# Reshaping a nanobody against Methanosarcina kinesin

The target is kinesin from Methanosarcina, possibly a single domain of it: MSEKVLGPQHPDVAITLNNLAILYYYTERCNEALPLFKCSLKIFESKPGSAHPYFKMIEQSIEVLKAKTEEK

The starting binder is this nanobody, numbered sequentially along its chain: QVQLQESGGGLVQPGGSLRLSCAASGLTISNHDMSWYRQAPGKERELVATTYFRSGRLQYADSVKGRFTISRDNAKNTVSLQMNSLKPEDTAVYYCNLVWASPFPLQFYWGQGTQVTVSS

The predicted pose of the binder on its target:
């Protein structure tokens, strides 16, 4: 078991937010998933940065969920 | 390896109909959400229709409601889009999409697209 000290900008927080967002998506609660994906992207943008392969995957999740929630 | 292949696009007059088909390989579609998107030149890609695998719920863009019907055929491993009463503004490349909802990250598979042209 590992215990991590988590602040709002820690990458593990972003992974946790994505897992929660995926759960909301899986239950067709896209309007609740979308802000979690957006928060996760913001964390990934600051650390480890937009070059990380997961950054693009989170961006695509936001695009798809925007389309499904009628958000621009 | 997951692949999506669209077919059924073409040139049609306004008021006409087309049926698009998307054949999936590398997985069975029964446990995945399937969608059609479209992209006109110079515009962002937009959702047209989705079929949700858990609920069976269908979702349509307002611009196509009553004219388009998405359907799923799990036995053939295909999703289809019946497009009726076509208008020039329906002209676009239509893309099939599959969402694999895994613990992290979400994975998305896209077809190559099929051109639909509605010419007046």
């Amino acid at each position: 078991m590992s215990e991590k000290v988590l602040g709002p900008q820690h990458p593990d927080v972003a992974i946790t937010l994505n897992n929660l967002a995926i759960l909301y998506y899986y239950t067709e609660r896209c309007n609740e998933a979308l802000p979690l994906f957006k928060c996760s992207l913001k964390i990934f943008e600051s650390k480890p940065g937009s070059a990380h392969p997961y950054f693009k995957m989170i961006e695509q999740s936001i695009e798809v969920l925007k389309a499904k929630t009628e958000e621009k | 390896q997951v692949q999506l292949q669209e077919s059924g696009g073409g040139l049609v007059q306004p008021g006409g109909s087309l049926r698009l088909s998307c054949a999936a390989s590398g997985l069975t579609i029964s446990n995945h959400d399937m969608s059609w998107y479209r992209q006109a030149p110079g515009k962002e890609r937009e959702l047209v229709a989705t079929t949700y695998f858990r609920s069976g719920r269908l979702q349509y863009a307002d611009s196509v409601k009553g004219r388009f019907t998405i359907s799923r055929d799990n036995a053939k491993n295909t999703v289809s889009l019946q497009m009726n009463s076509l208008k020039p503004e329906d002209t676009a490349v239509y893309y099939c999409n599959l969402v694999w909802a895994s613990p992290f990250p979400l994975q998305f598979y896209w077809g190559q697209g099929t051109q639909v042209t509605v010419s007046s």

All structures and outcomes here are computed rather than measured, with binding judged by assessing the interfaces of predicted complexes.

## The CDR3 loop and its neighbors

What happens when the binder takes Y52R, P103V and F104M together? Its Tyr52 rests against target Glu28, Pro103 grazes target Asn19 and Ile22, and Phe104 lies across target Ile15, Asn18, Ile22 and Tyr54. The candidate ranks lower than the starting design. The model cannot place it reliably, so no new contacts can be read and no single swap blamed.

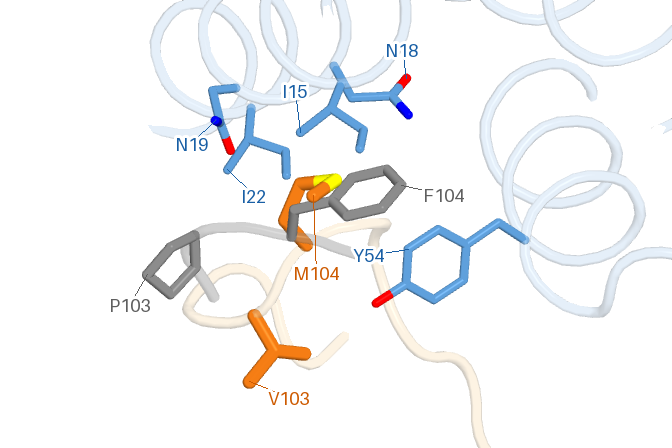
Binder swaps F104M and P103V near target Ile15, Asn18, Asn19, Ile22 and Tyr54, with old side chains gray, new ones orange and target residues blue. In every panel, a dashed line is a polar contact in that particular model; the text follows the consensus of the predictions, so the two can differ.

How about P105V, where the binder's proline sits against target Tyr54 and Met57? Predicted affinity rises, and this becomes the current lead. Valine keeps the Met57 contact, while the backbones of binder Phe104 and Ser55 gain hydrogen bonds to target Asn18 and Glu28, respectively. A salt bridge to target Glu63 and contacts with target Lys68 disappear. Removing proline's rigid ring may let the loop settle better while keeping a nonpolar partner for the methionine.

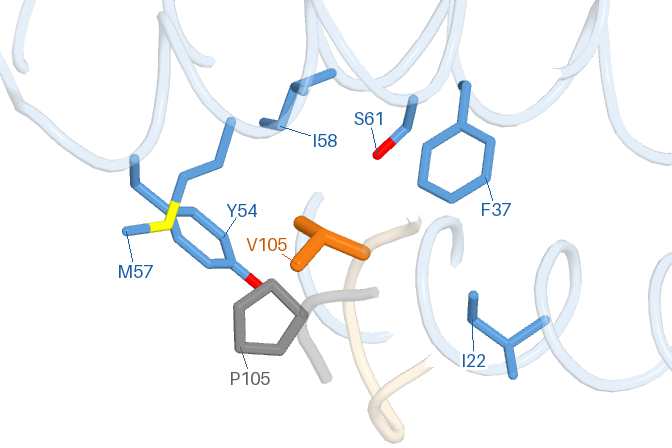
Binder swap P105V with target Tyr54, Met57 and their neighbors.

What do F53S, S102N and L106R do? Binder Phe53 leans on target Tyr26, and Ser102 skims target Ile22. Binder Leu106 nestles among target Ile22, Tyr25, Phe37, Ser61, Val64 and Leu65, its backbone hydrogen-bonded to Ser61. The candidate badly underperforms the current lead in silico, and no trustworthy binding arrangement emerges. Putting a charge into that largely hydrophobic pocket is a plausible cause, though the swaps are not separated.

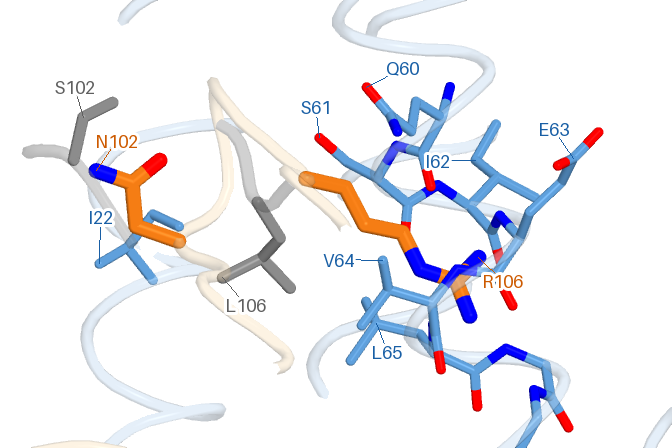
Binder swaps L106R and S102N, laid onto the earlier design's pose, near target Ile22, Ser61, Val64 and Leu65.

And if binder Leu106, in that same pocket, changes alone through L106F? Predicted affinity falls sharply. The ring still reaches target Ile22, Tyr25, Phe37 and Ser61, but Val64, Leu65 and the backbone hydrogen bond are lost. Being hydrophobic is apparently not enough: a broad, flat ring seems to fit less well than a branched leucine.

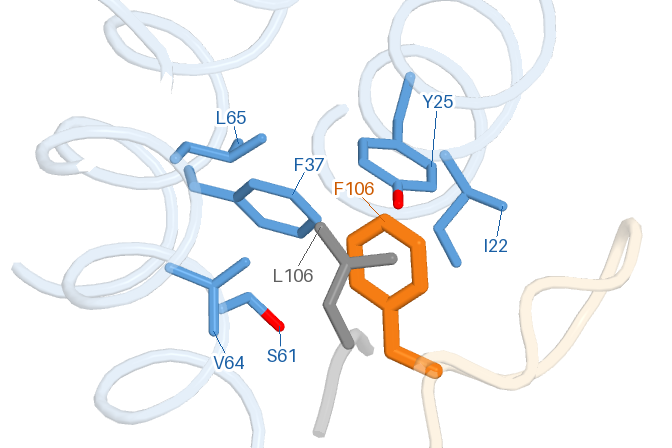
Binder swap L106F among target Ile22, Tyr25, Phe37, Ser61, Val64 and Leu65.

What comes of S102Y, at a binder serine that only brushes target Ile22? By the model, this candidate is far less likely to bind. Tyrosine gets no better hold on Ile22, and binder Ala101 loses its contact with target Tyr25. The bulky ring may disturb the loop, though so small a contact change hardly explains the size of the drop.

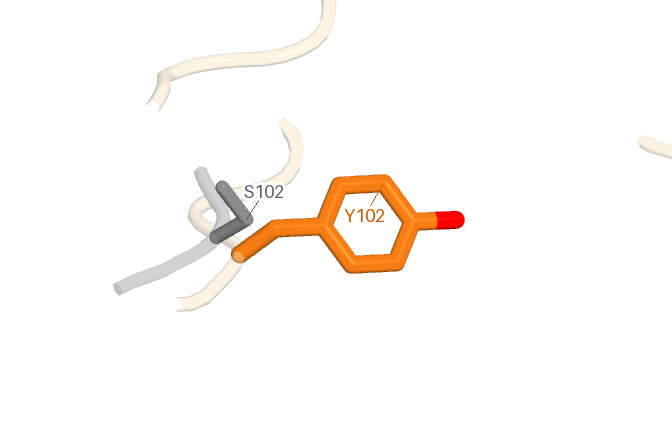
Binder swap S102Y, with no target residue close enough to be drawn.

How do W100R, A101P and P103R fare? Binder Trp100 has no consistent target partner, Ala101 sits against target Tyr25 and Tyr26, and Pro103 lightly meets target Asn18, Asn19 and Ile22. The combination is predicted to impair binding. Pro101 keeps both tyrosines, but neither arginine finds a firm partner, and binder Val99 and Leu106 lose target Val64. Moving a proline and adding charges may reshape the loop.

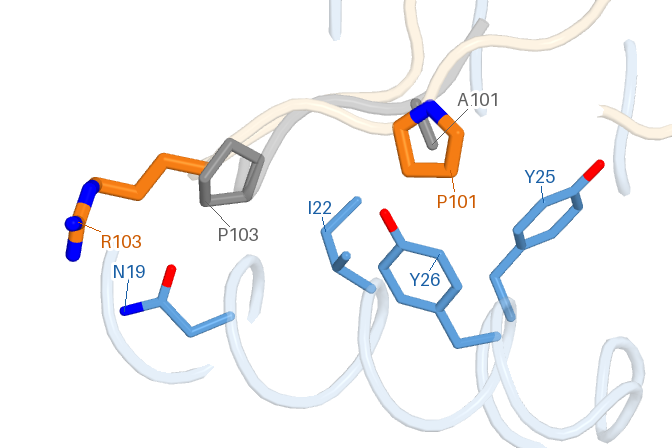
Binder swaps A101P and P103R beside target Asn19, Ile22, Tyr25 and Tyr26.

What about threonines, through L58T, S102T and F104T? Binder Leu58 makes no lasting target contact, and Ser102 grazes target Ile22. Binder Phe104 covers target Ile15, Asn19 and Tyr54, with a backbone hydrogen bond to Asn18. The candidate ranks higher, and all three swaps enter the current lead. Thr104 keeps the backbone bond and trades aromatic packing for a hydrogen bond to target Tyr54, while the other two positions engage as little as before. A small polar residue may suit this partly polar patch, but the credit belongs to the set.

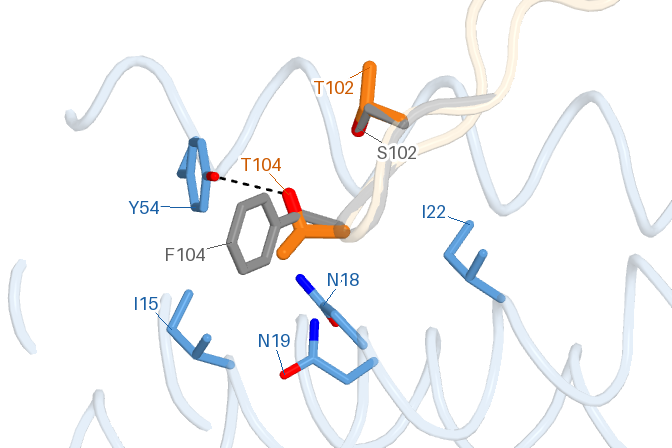
Binder swaps F104T and S102T with target Ile15, Asn18, Asn19, Ile22 and Tyr54.

## Around target Glu28 and Met57

Where do Y52N, S55Y and V105I take the design? Binder Tyr52 presses against target Glu28, Ser55 hydrogen-bonds to that glutamate through both backbone and side chain, and Val105 meets target Met57. The candidate ranks far below the current lead. Asn52 and Tyr55 merely skim Glu28, and Ile105 leaves Met57 for a faint contact with target Ile22. Weakening a polar site and a nonpolar one at once probably accounts for the fall.

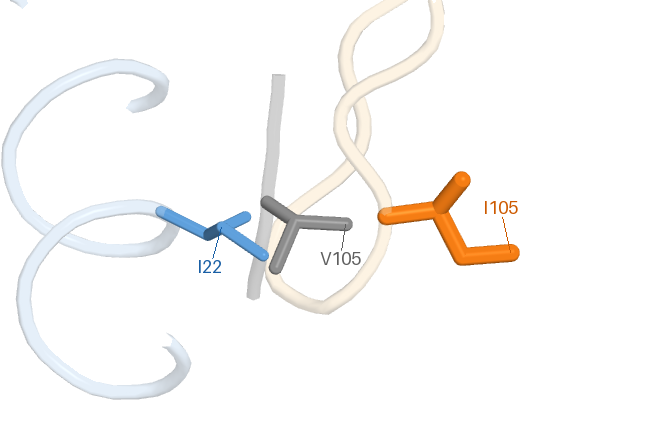
Binder swap V105I near target Ile22, with the old binder laid onto the new pose.

What does Q107W do, where the binder's glutamine just reaches target Met57 and Gln60? Predicted affinity falls. Tryptophan does settle against Met57, but binder Ser55 loses its backbone hydrogen bond to target Glu28. The large ring may buy local packing at the expense of the wider fit.

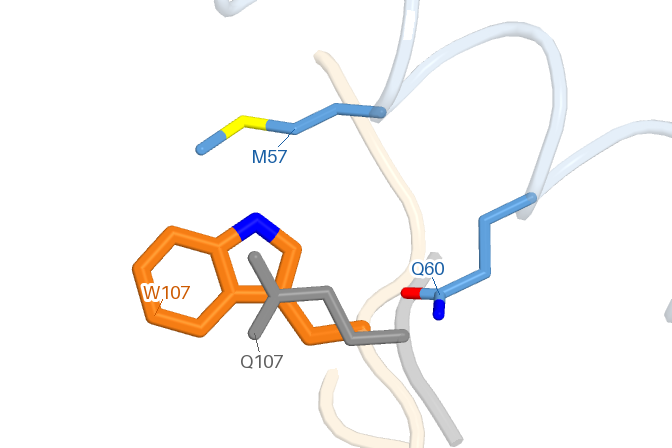
Binder swap Q107W beside target Met57 and Gln60.

How does the binder respond to D33Y, R57W and Q107R? Its Asp33 hydrogen-bonds to target Tyr25, Arg57 forms a salt bridge with target Glu28, and Gln107 brushes target Met57 and Gln60. The swaps are predicted to impair binding severely, and the model finds no dependable placement. Replacing charged, paired residues with large aromatics is a likely cause, although their individual costs are unknown.

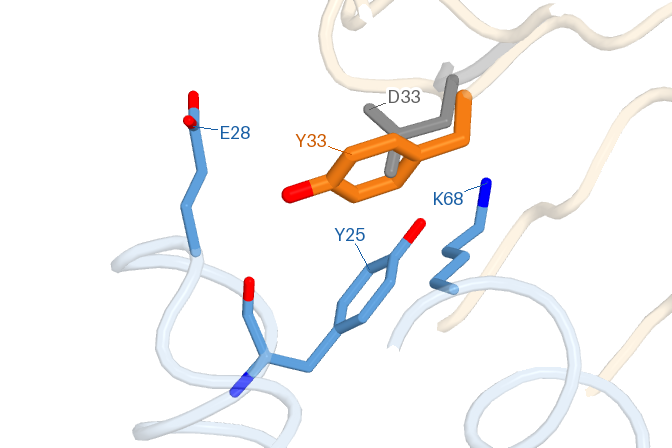
Binder swap D33Y, laid onto the earlier design's pose, with target Tyr25, Glu28 and Lys68.

What about R54Y, at a binder arginine that hydrogen-bonds to the backbone of target Tyr26? This candidate underperforms in silico. The new tyrosine loses the bond and makes only glancing contact with Tyr26. Arginine's long, flexible side chain probably reaches that backbone more easily than a stiff ring can.

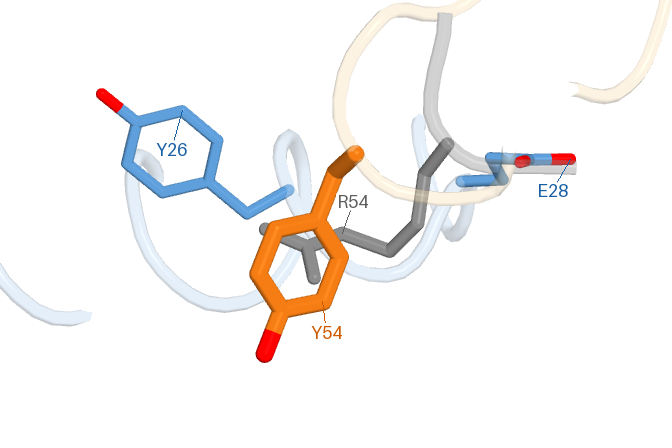
Binder swap R54Y near target Tyr26 and Glu28.

And Y52K, which replaces the binder ring lying against target Glu28? Predicted affinity is about unchanged, so the current lead keeps its tyrosine. Lysine only grazes target Glu28 and Glu71. Binder Asp33 exchanges its hydrogen bond to target Tyr25 for a salt bridge with target Lys68, and some packing against target Ala67 and Phe37 goes. The gain and losses may roughly cancel.

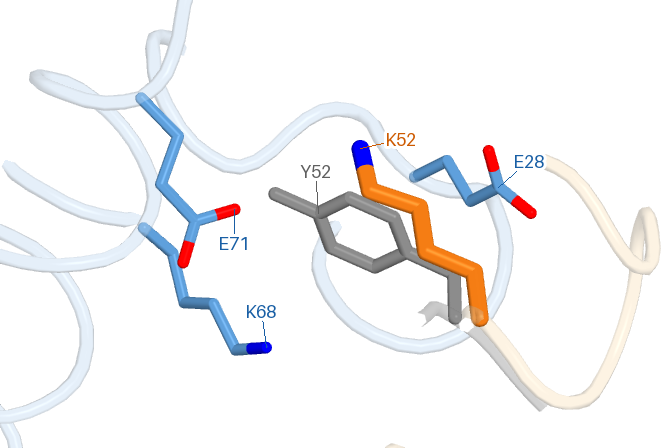
Binder swap Y52K with target Glu28, Lys68 and Glu71.

## Across the target's helices

What follows from F108T, where the binder's phenylalanine lies on target Glu63 and Val64? The swap is predicted to improve binding and joins the current lead. Thr108 rests against target Gln60 and hydrogen-bonds to it through both side chain and backbone. Elsewhere, binder Leu47 regains target Lys68 and Arg54 takes over from Phe53 against target Tyr26, while Leu106 loses target Phe37 and Ser55 its backbone bond to target Glu28. A small hydrogen-bonding residue seems better matched to the polar surface around Gln60.

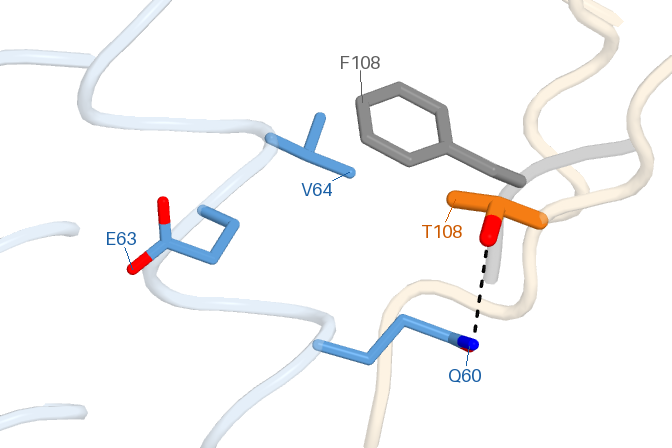
Binder swap F108T beside target Gln60, Glu63 and Val64.

What is the effect of T102A, given that the binder's threonine only skims target Ile22 and Tyr26? The candidate is less likely to bind, by the model. Alanine still brushes Ile22, but binder Pro103 loses its backbone hydrogen bond to target Asn19. Alongside the tyrosine result, this suggests that a small hydroxyl-bearing residue here helps shape the loop.

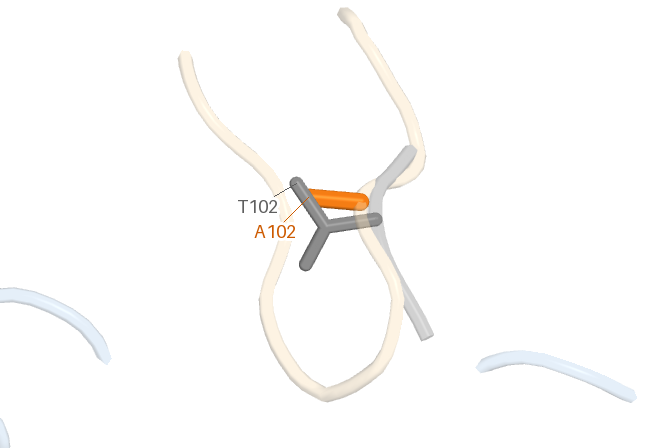
Binder swap T102A, with no target residue near enough to be shown.

How do Y52F, R54M and A101S play out? Binder Tyr52 now contacts target Glu28 and Lys68, Arg54 lies along target Tyr26, and Ala101 tucks against target Tyr25 and Tyr26. Predicted affinity falls steeply. The modelled complex is too uncertain for its contacts to explain why, and none of these swaps is tested alone.

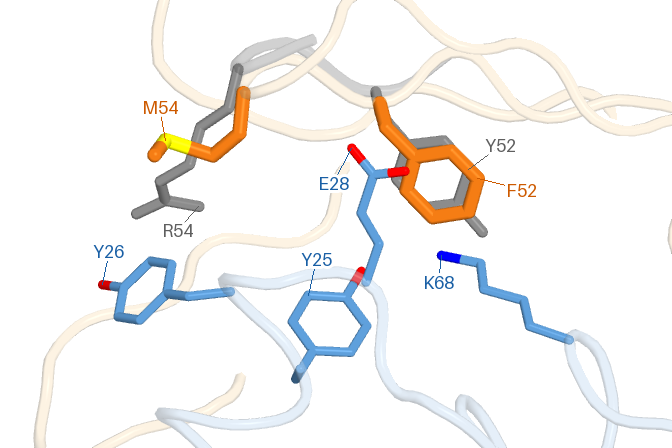
Binder swaps Y52F and R54M with target Tyr25, Tyr26, Glu28 and Lys68.

What does L106G do to the binder, whose leucine sits among target Ile22, Tyr25, Ser61, Val64 and Leu65? The candidate ranks far lower, and the model cannot settle on how it docks. Glycine would leave the pocket empty and make the loop more flexible, either of which could undermine the interface.

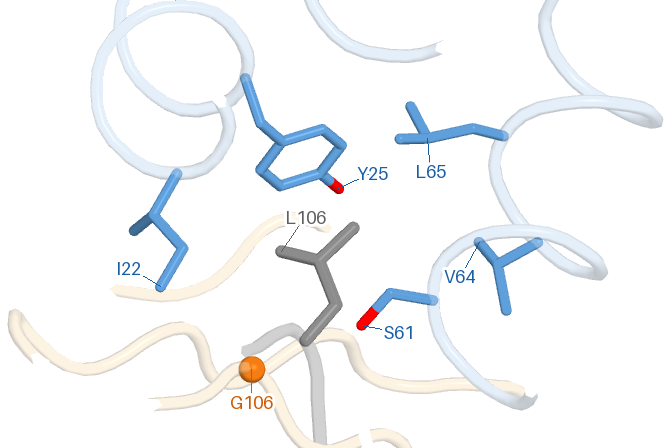
Binder swap L106G among target Ile22, Tyr25, Ser61, Val64 and Leu65.

## The whole interface

The best design overall carries L58T, S102T, F104T, P105V and F108T. It ranks far above the start, and its interface is predicted with confidence.

Its sequence is: QVQLQESGGGLVQPGGSLRLSCAASGLTISNHDMSWYRQAPGKERELVATTYFRSGRTQYADSVKGRFTISRDNAKNTVSLQMNSLKPEDTAVYYCNLVWATPTVLQTYWGQGTQVTVSS

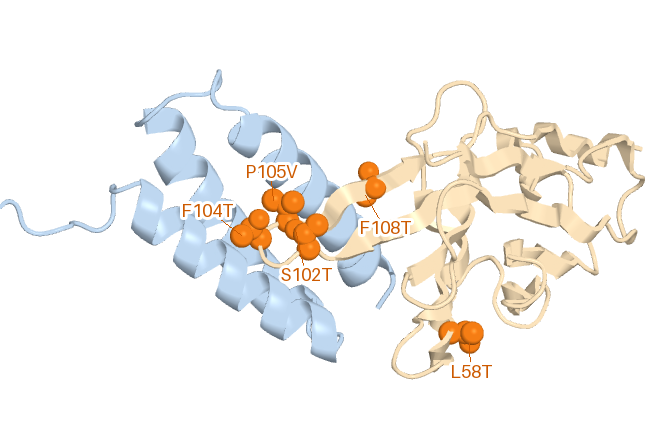
The final complex, with the target pale blue, the binder pale orange and side chains that differ from the start shown as orange spheres.

The predictions favor a binder anchored by Leu106 in the pocket formed by target Ile22, Tyr25, Ser61, Val64 and Leu65. Compact nonpolar binder residues surround it: Val99 on target Tyr25 and Val64, Ala101 on target Tyr25 and Tyr26, and Val105 on target Met57.

Around that core, they favor small polar side chains. Binder Thr108 hydrogen-bonds to target Gln60, and Thr102 appears to support the stretch where the backbones of Pro103 and Thr104 meet target Asn19 and Asn18. The evidence for Thr104 comes only from combined swaps. The same is true for keeping binder Ser55 and Arg57 paired with target Glu28, and Asp33 with target Tyr25. Binder position 54 prefers arginine to tyrosine, while position 52 accepts lysine about as well as tyrosine.

The predictions argue against emptying, enlarging or probably charging binder position 106, against large aromatics at 102 and 107, and against assuming that a residue with little target contact is free to change.